# Designing a minibinder against a bacterial DUF3240 family protein

The target is a bacterial DUF3240 family protein, or possibly one domain of it: MKFLIITSVKEHEKDVLNLFKKAKITAFSDVDINGFKTNSAENLIDNWFSNSTDKIRSTLFFTFTEKEKIAVLLEAFKQFNQQKNLINPLRAIVLDVAQFI

The starting binder is: SSEAILVLKFPNEEDAEEFMSALERKVEEYGADVTFELVKDDGGYYIIEITVKSEEDLMLFAKAFAEAFEEALAEAEEEESSS

This is the structural model for those sequences.
């Protein structure tokens, strides 16, 4: 059992949902966040200090799932990010779970 | 109610303490009821054990973690570009 955190810019939200279906991840939660561009430190700084309306609307997904489903998902994410050569790639963080009740 | 104990593993104490401090600040900002413990395992790794007691706190924790992680990535990119 693992805890999975995924971030995506809003324009790729549907792609994430499709990739979840491929990995058979059917139970998850999502929440809107103001995210960062990850291809440049300068862009991240601009987003934090900017007085402009140029914010990166993003969605955070999280779920508890099996490592086998995560392996399928991470492979799909790598292919999606590489195929699109994305400025704002899909990101996944996987944490170990010592206990879940 | 749902309770989870999540684990982060670090090769050295300084990185573990630095990230745990950043994460604690973010968790406090969101008002999540999350407990942190830093322990050293027998293999010499530093483990942050994170206890989350509810689904509401889990959502707040996930937001806090993503922000702390993105900030850590930004700092790493700045160090790389300054070489």
């Amino acid at each position: 059992m693992k805890f999975l955190i995924i971030t995506s810019v809003k324009e790729h939200e549907k792609d994430v949902l499709n990739l979840f279906k491929k990995a058979k991840i059917t139970a998850f939660s999502d929440v809107d966040i103001n995210g960062f561009k990850t291809n440049s430190a300068e862009n991240l700084i601009d987003n934090w200090f900017s007085n402009s309306t140029d914010k990166i609307r993003s969605t955070l997904f999280f779920t508890f799932t099996e490592k086998e489903k995560i392996a399928v998902l991470l492979e799909a994410f790598k292919q999606f990010n590489q195929q699109k050569n994305l400025i704002n790639p899909l990101r996944a963080i996987v944490l170990d779970v010592a206990q879940f009740i | 109610s749902s309770e989870a104990i999540l684990v982060l593993k670090f090769p050295n104490e300084e990185d573990a303490e630095e990230f745990m401090s950043a994460l604690e600040r973010k968790v406090e900002e969101y008002g999540a009821d999350v407990t942190f413990e830093l322990v050293k395992d027998d293999g010499g790794y530093y483990i942050i054990e994170i206890t989350v007691k509810s689904e509401e706190d889990l959502m707040l924790f996930a937001k806090a973690f993503a922000e702390a992680f993105e900030e850590a990535l930004a700092e790493a990119e700045e160090e790389e570009s300054s070489s």

Nothing here is measured in a laboratory: every structure and every outcome is a computed prediction.

Round 1. The starting binder receives S1D, L8G and F69M. Its S1 lies in a loop with no steady target contact, L8 in the first strand touches target L95, and F69 in the second helix touches target I93. With these mutations, the predicted hold on the target loosens sharply, and the starting binder remains the working design. No reliable placement emerges. Glycine removes a hydrophobic side chain and may destabilize the strand, though the three effects cannot be separated.

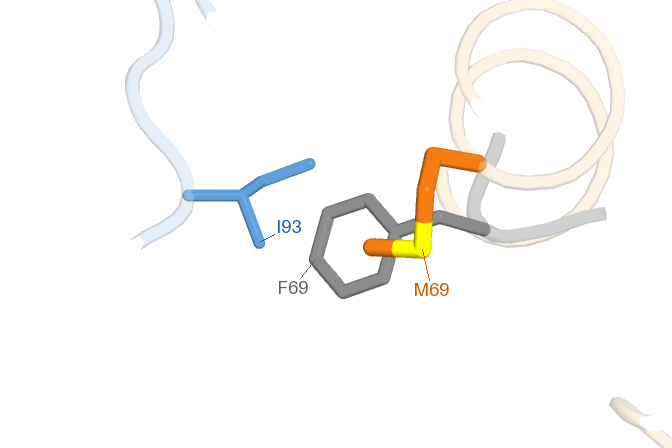
F69M beside target I93, with the old side chain gray, the new one orange and target residues blue. The close-ups each come from a single predicted structure, whose polar contacts are dashed; a bond that most other predictions lack is treated as absent in the text.

Round 2. The mutations are I5L, L58S, K63N and A66E. Binder I5 hydrogen-bonds through its backbone to target A98 and Q99. In the second helix, L58 rests against target F3, F62 and F64, K63 meets target V31 and I33, and A66 grazes target T7 and L60. Predicted affinity is greatly reduced, and the variant is dropped. Its position on the target is uncertain, but serine and glutamate probably suit this hydrophobic surface poorly.

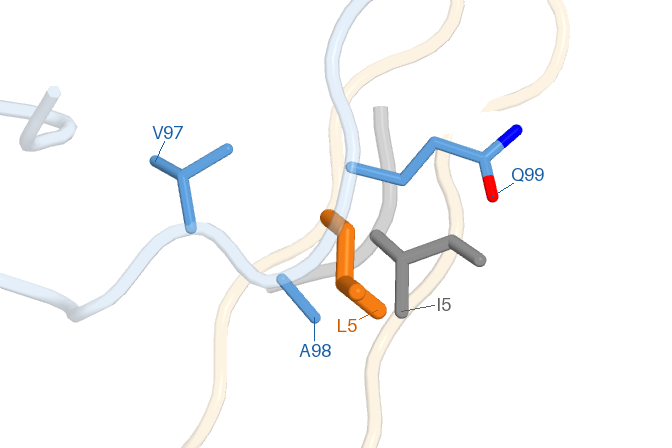
I5L laid onto the earlier pose, with target V97, A98 and Q99.

Round 3. L6F and F69Y alter binder residues that touch target F3, L95 and V97, and target I93, respectively. The pair makes predicted binding stronger and enters the working design. F6 keeps the leucine's partners and adds target F64, while Y69 still meets target I93. The larger ring at position 6 plausibly fills the space between the target's phenylalanines, although the tyrosine may also contribute.

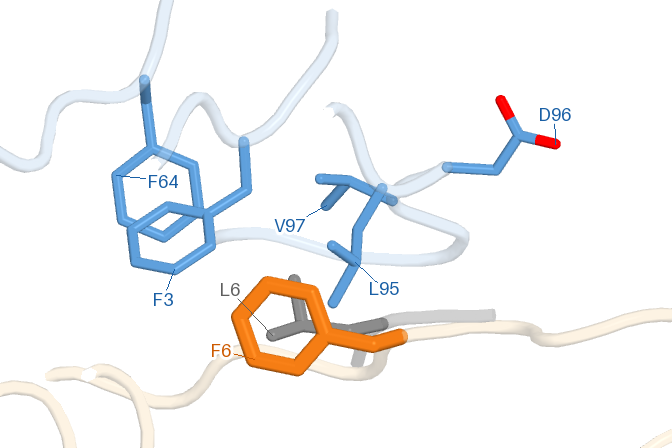
L6F with target F3, F64, L95, D96 and V97.

Round 4. E3R, A4Y, F6Y and E77R come together. Binder E3 forms a backbone hydrogen bond with target I101, A4 touches target F64, F6 occupies the hydrophobic site just described, and E77 has no steady partner. The variant is predicted to lose much of its affinity and is discarded. It has no dependable pose. Tyrosine may crowd position 4 or bury an unpaired hydroxyl at position 6.

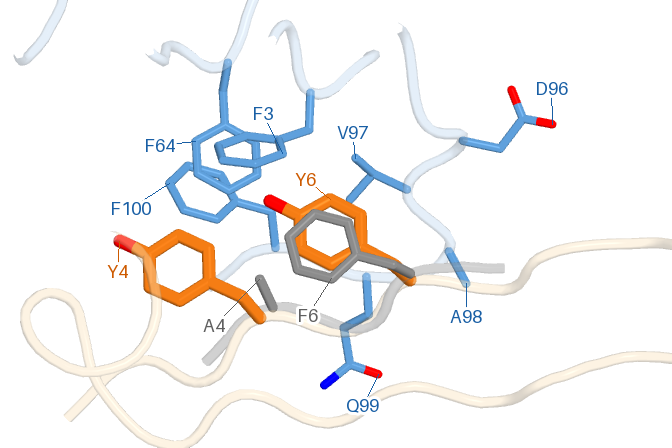
F6Y and A4Y laid onto the earlier pose, with target F3, F64 and D96 through F100.

Round 5. A4F, L58Y and A62M enlarge three binder residues. A4 and L58 both touch target F64, L58 and A62 share target F3 and F62, and A62 also reaches target I5. Against the working design, predicted binding falls far short, so none is kept. The variant cannot be placed with confidence, perhaps because this closely packed region lacks room for the added bulk.

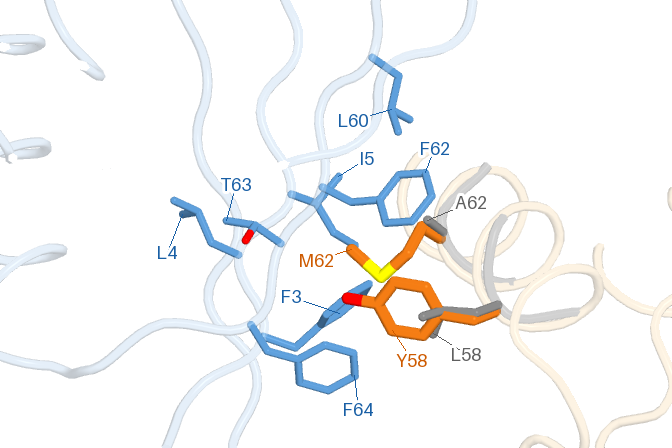
A62M and L58Y laid onto the earlier pose, with target residues including F3, I5, F62 and F64.

Round 6. L58V and F61Y change the binder's second helix, where L58 meets the three target phenylalanines and F61 touches target F3 and L95. The modelled hold loosens greatly, and the working design stands. Again no trustworthy complex forms. Valine is shorter than leucine and less suited to helices, while tyrosine brings a polar group into oily surroundings; either could be responsible.

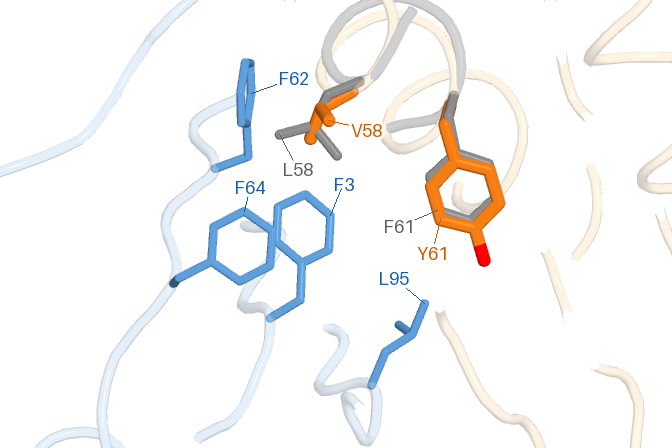
L58V and F61Y laid onto the earlier pose, with target F3, F62, F64 and L95.

Round 7. The mutations are F6L, V39S, M59K and F65L. Binder F6 touches target F3, F64, L95 and V97, and V39, in the second strand, has no regular partner. M59 meets target V31 and F62, and F65 covers target I5, I93 and L95. Computed affinity is reduced, and the set is rejected. K59 and L65 retain their predecessors' partners, but L6 loses target F64 and V97, and binder A62 loses target F3. Thinner packing around position 6 is a likely contributor, consistent with round 3.

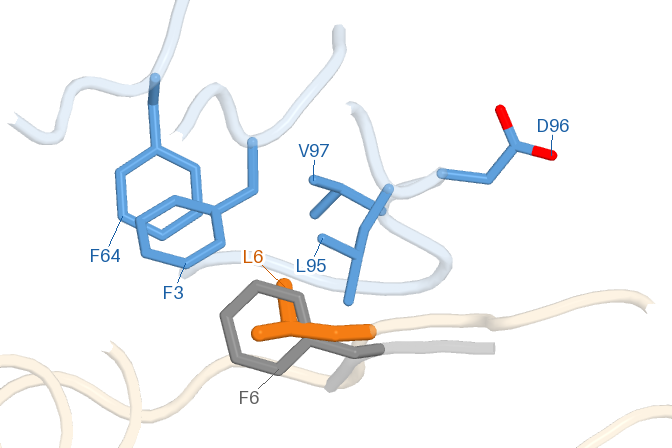
F6L with target F3, F64, L95, D96 and V97.

Round 8. A4V and A62Y replace two binder alanines, the first against target F64 and the second against target F3, I5 and F62. They make predicted binding far weaker and are not retained. With no credible pose to inspect, crowding is only an inference: larger side chains may hold the two surfaces apart.

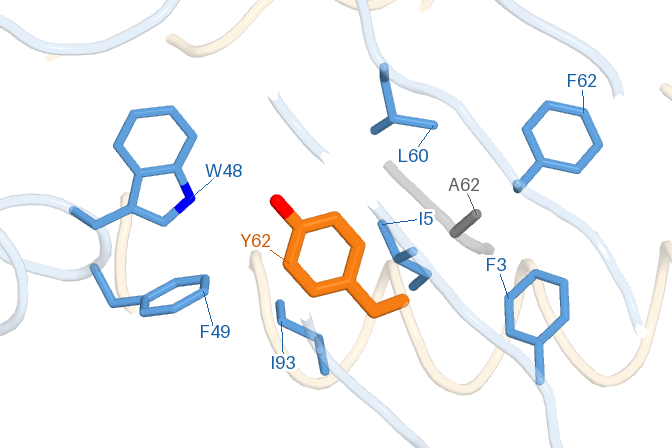
A62Y with target residues including F3, I5, L60 and F62.

Round 9. A4G and A62G shrink those same alanines, while A74D and E77D alter binder helix positions without steady target contacts. This variant suffers a large predicted loss of affinity and is set aside. Its placement is unresolved. Glycine gives up methyl packing, and both glycine and aspartate tend to weaken helices. Together with rounds 5 and 8, this suggests that alanine is about the size these two sites accommodate.

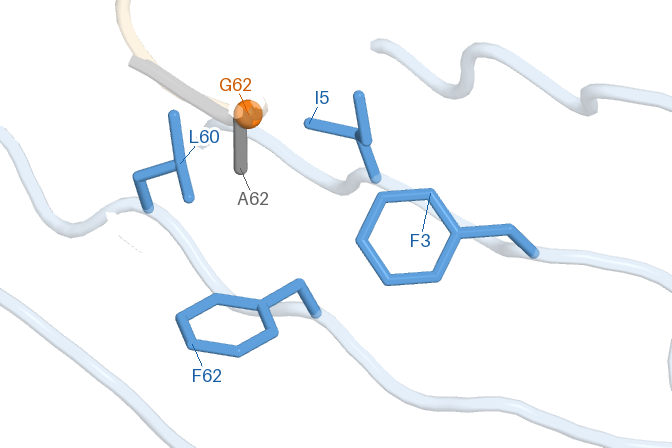
A62G laid onto the earlier pose, with target F3, I5, L60 and F62.

Round 10. S2P changes a binder loop residue that brushes target I101, and E67Q a helix residue with no lasting target contact. Compared with the working design, the variant has the predicted advantage in binding, and both mutations are carried forward. P2 still only brushes target I101 and Q67 finds no partner, so the contacts do not explain the gain.

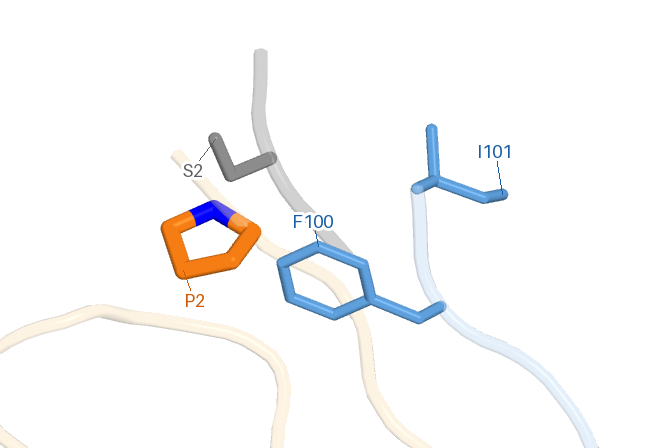
S2P with target F100 and I101.

Round 11. I5S, F65I and E70G are introduced. Binder I5 both packs against and hydrogen-bonds to target A98 and Q99, F65 covers target I5, I93 and L95, and E70, in the second helix, touches target F36. The predicted hold loosens, leaving the working design unchanged. S5 keeps the backbone bonds but loses packing against target A98, I65 reaches only target I5, and G70 loses its partner. Binder L58 also leaves target F62. New contacts from binder A4 to target F100 and binder L8 to target L95 apparently do not compensate.

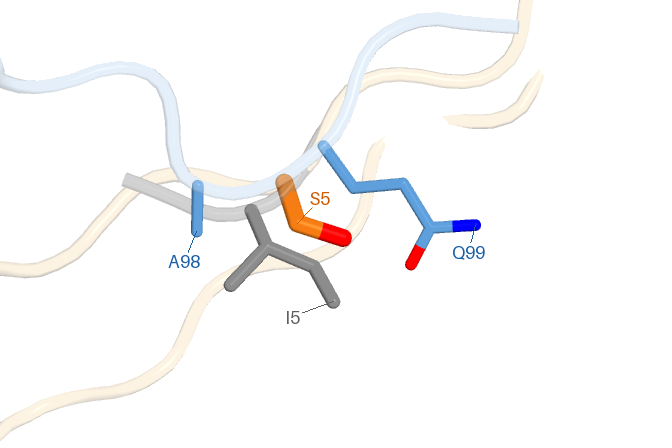
I5S with target A98 and Q99.

Round 12. The mutations are K9R, Y30R, K63I and E70F. Binder K9, in the first strand, and Y30, in the first helix, lack steady partners; K63 touches target V31 and I33, and E70 touches target F36. Predicted affinity is improved, and all four join the working design. R9 forms a salt bridge with target D96, R30 stays clear of the target, and I63 retains only target V31. F70 spreads across target F36, R91 and I93. The ring's wider coverage and the new charge pair could both help.

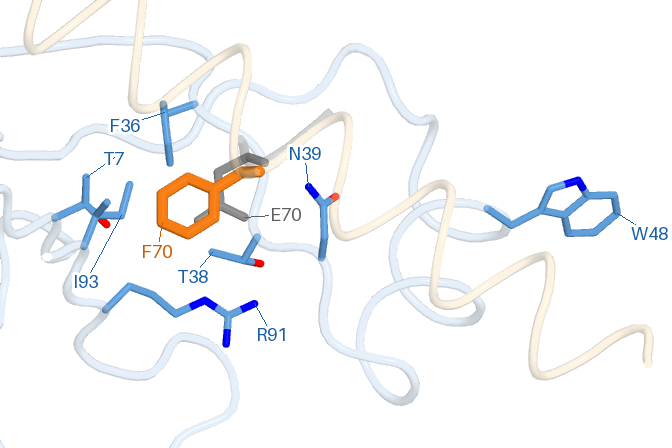
E70F with target residues including T7, F36, R91 and I93.

Round 13. F70I replaces that binder ring, and A74G changes a nearby helix residue with no steady target contact. The pair makes computed binding weaker and is dropped. I70 keeps target F36 but loses R91 and I93, and binder M59 loses target V31. This supports a role for the ring's reach, though glycine may also loosen the helix.

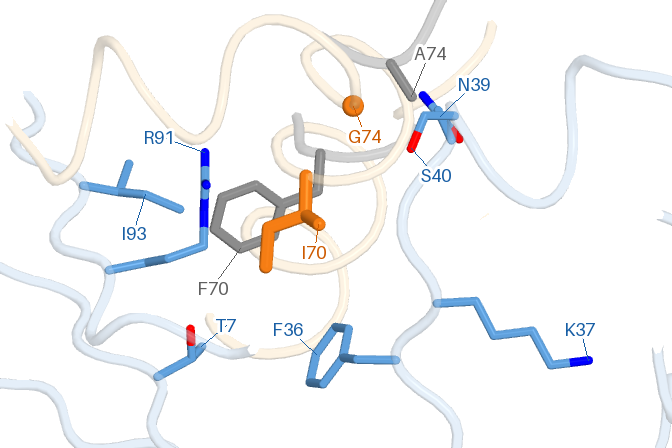
F70I and A74G with target residues including F36, R91 and I93.

Round 14. F65L and E77A alter the binder residue covering target I5, I93 and L95 and another that skims target S40 and A41. The variant is predicted to lose affinity and is not kept. L65 no longer reaches target I93 and A77 has no steady contact, although binder L8 regains target L95. Read alongside rounds 7 and 11, this suggests that aliphatic side chains fill position 65 less well than phenylalanine, even when they touch the same residues.

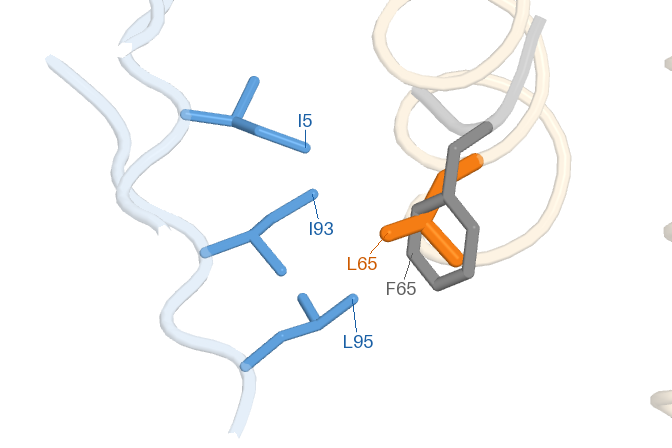
F65L with target I5, I93 and L95.

Round 15. F6M and A62V change two binder residues that share target F3. F6 also meets target F64, L95 and V97, and A62 meets target I5 and F62. In predicted binding, the working design has a large advantage and stays. M6 loses target L95 and V97, while V62 keeps the alanine's partners. Binder A66 gains target L60 and binder F70 gains target T7. Losing the ring probably costs packing, and branched valine may strain the helix despite preserving its contacts.

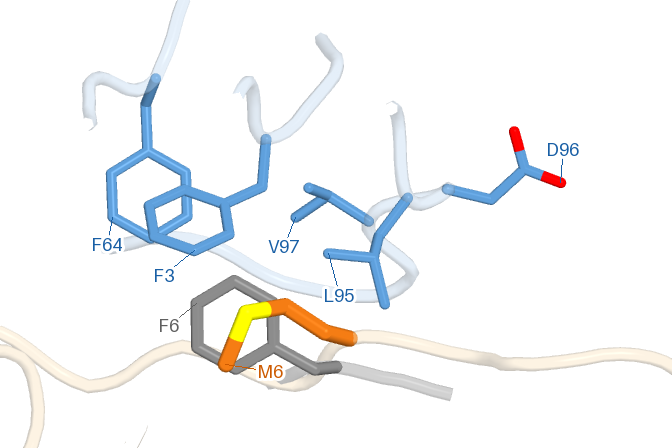
F6M with target F3, F64, L95, D96 and V97.

Round 16. The mutations are E3L, L73E and E80A. Binder E3 hydrogen-bonds through its backbone to target I101, while L73 and E80, in the second helix, have no steady partners. The predicted hold tightens, and all three are adopted. L3 preserves the backbone bond, E73 forms a salt bridge with target R91, and A80 makes no regular contact. Binder L8 gains target L95 as M59 loses target V31. The salt bridge is a plausible cause, but it is not tested alone.

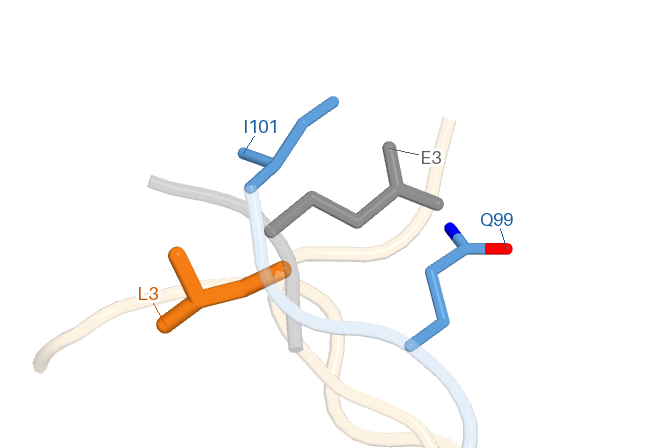
E3L with target Q99 and I101.

The best design combines the mutations of rounds 3, 10, 12 and 16. It is predicted to bind far better than the starting binder, with a confidently modelled interface.

Its sequence is: SPLAIFVLRFPNEEDAEEFMSALERKVEERGADVTFELVKDDGGYYIIEITVKSEEDLMLFAIAFAQAYFEAEAEAEEEASSS

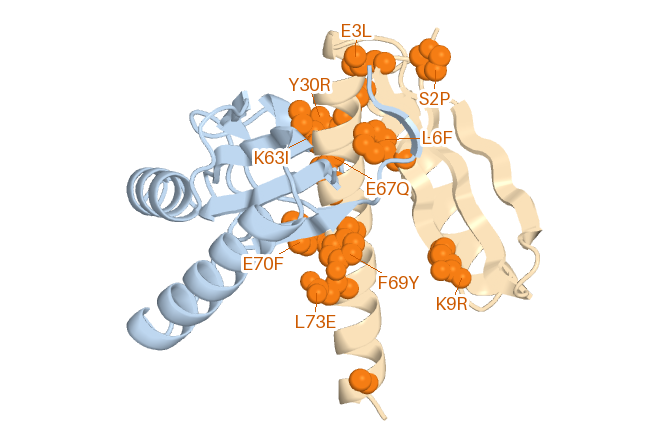
The whole final complex, with the target pale blue, the binder pale orange and side chains that differ from the start as orange spheres.

The predictions favor a binder that pairs a strand with the end of the target chain and lays a helix across the target's hydrophobic sheet. Binder positions 3, 5 and 7 supply backbone hydrogen bonds to target I101, Q99, A98 and D96. Phenylalanine suits binder position 6, against target F3, F64, L95 and V97, and position 65, against target I5, I93 and L95. Binder I5, L8, L58 and F61 add hydrophobic packing, and alanine appears the best fit at positions 4 and 62.

At the edge of this surface, the predictions favor aromatic rings at binder positions 69 and 70, near target I93, and a glutamate at 73 facing target R91. The salt bridge from binder R9 to target D96 does not persist in the final model, so its value is less certain. They disfavor enlarging or removing the two alanine side chains, replacing the central rings with aliphatic residues, and introducing glycine or polar groups into the packed core. Because every round changes several residues, these preferences remain inferences from combinations.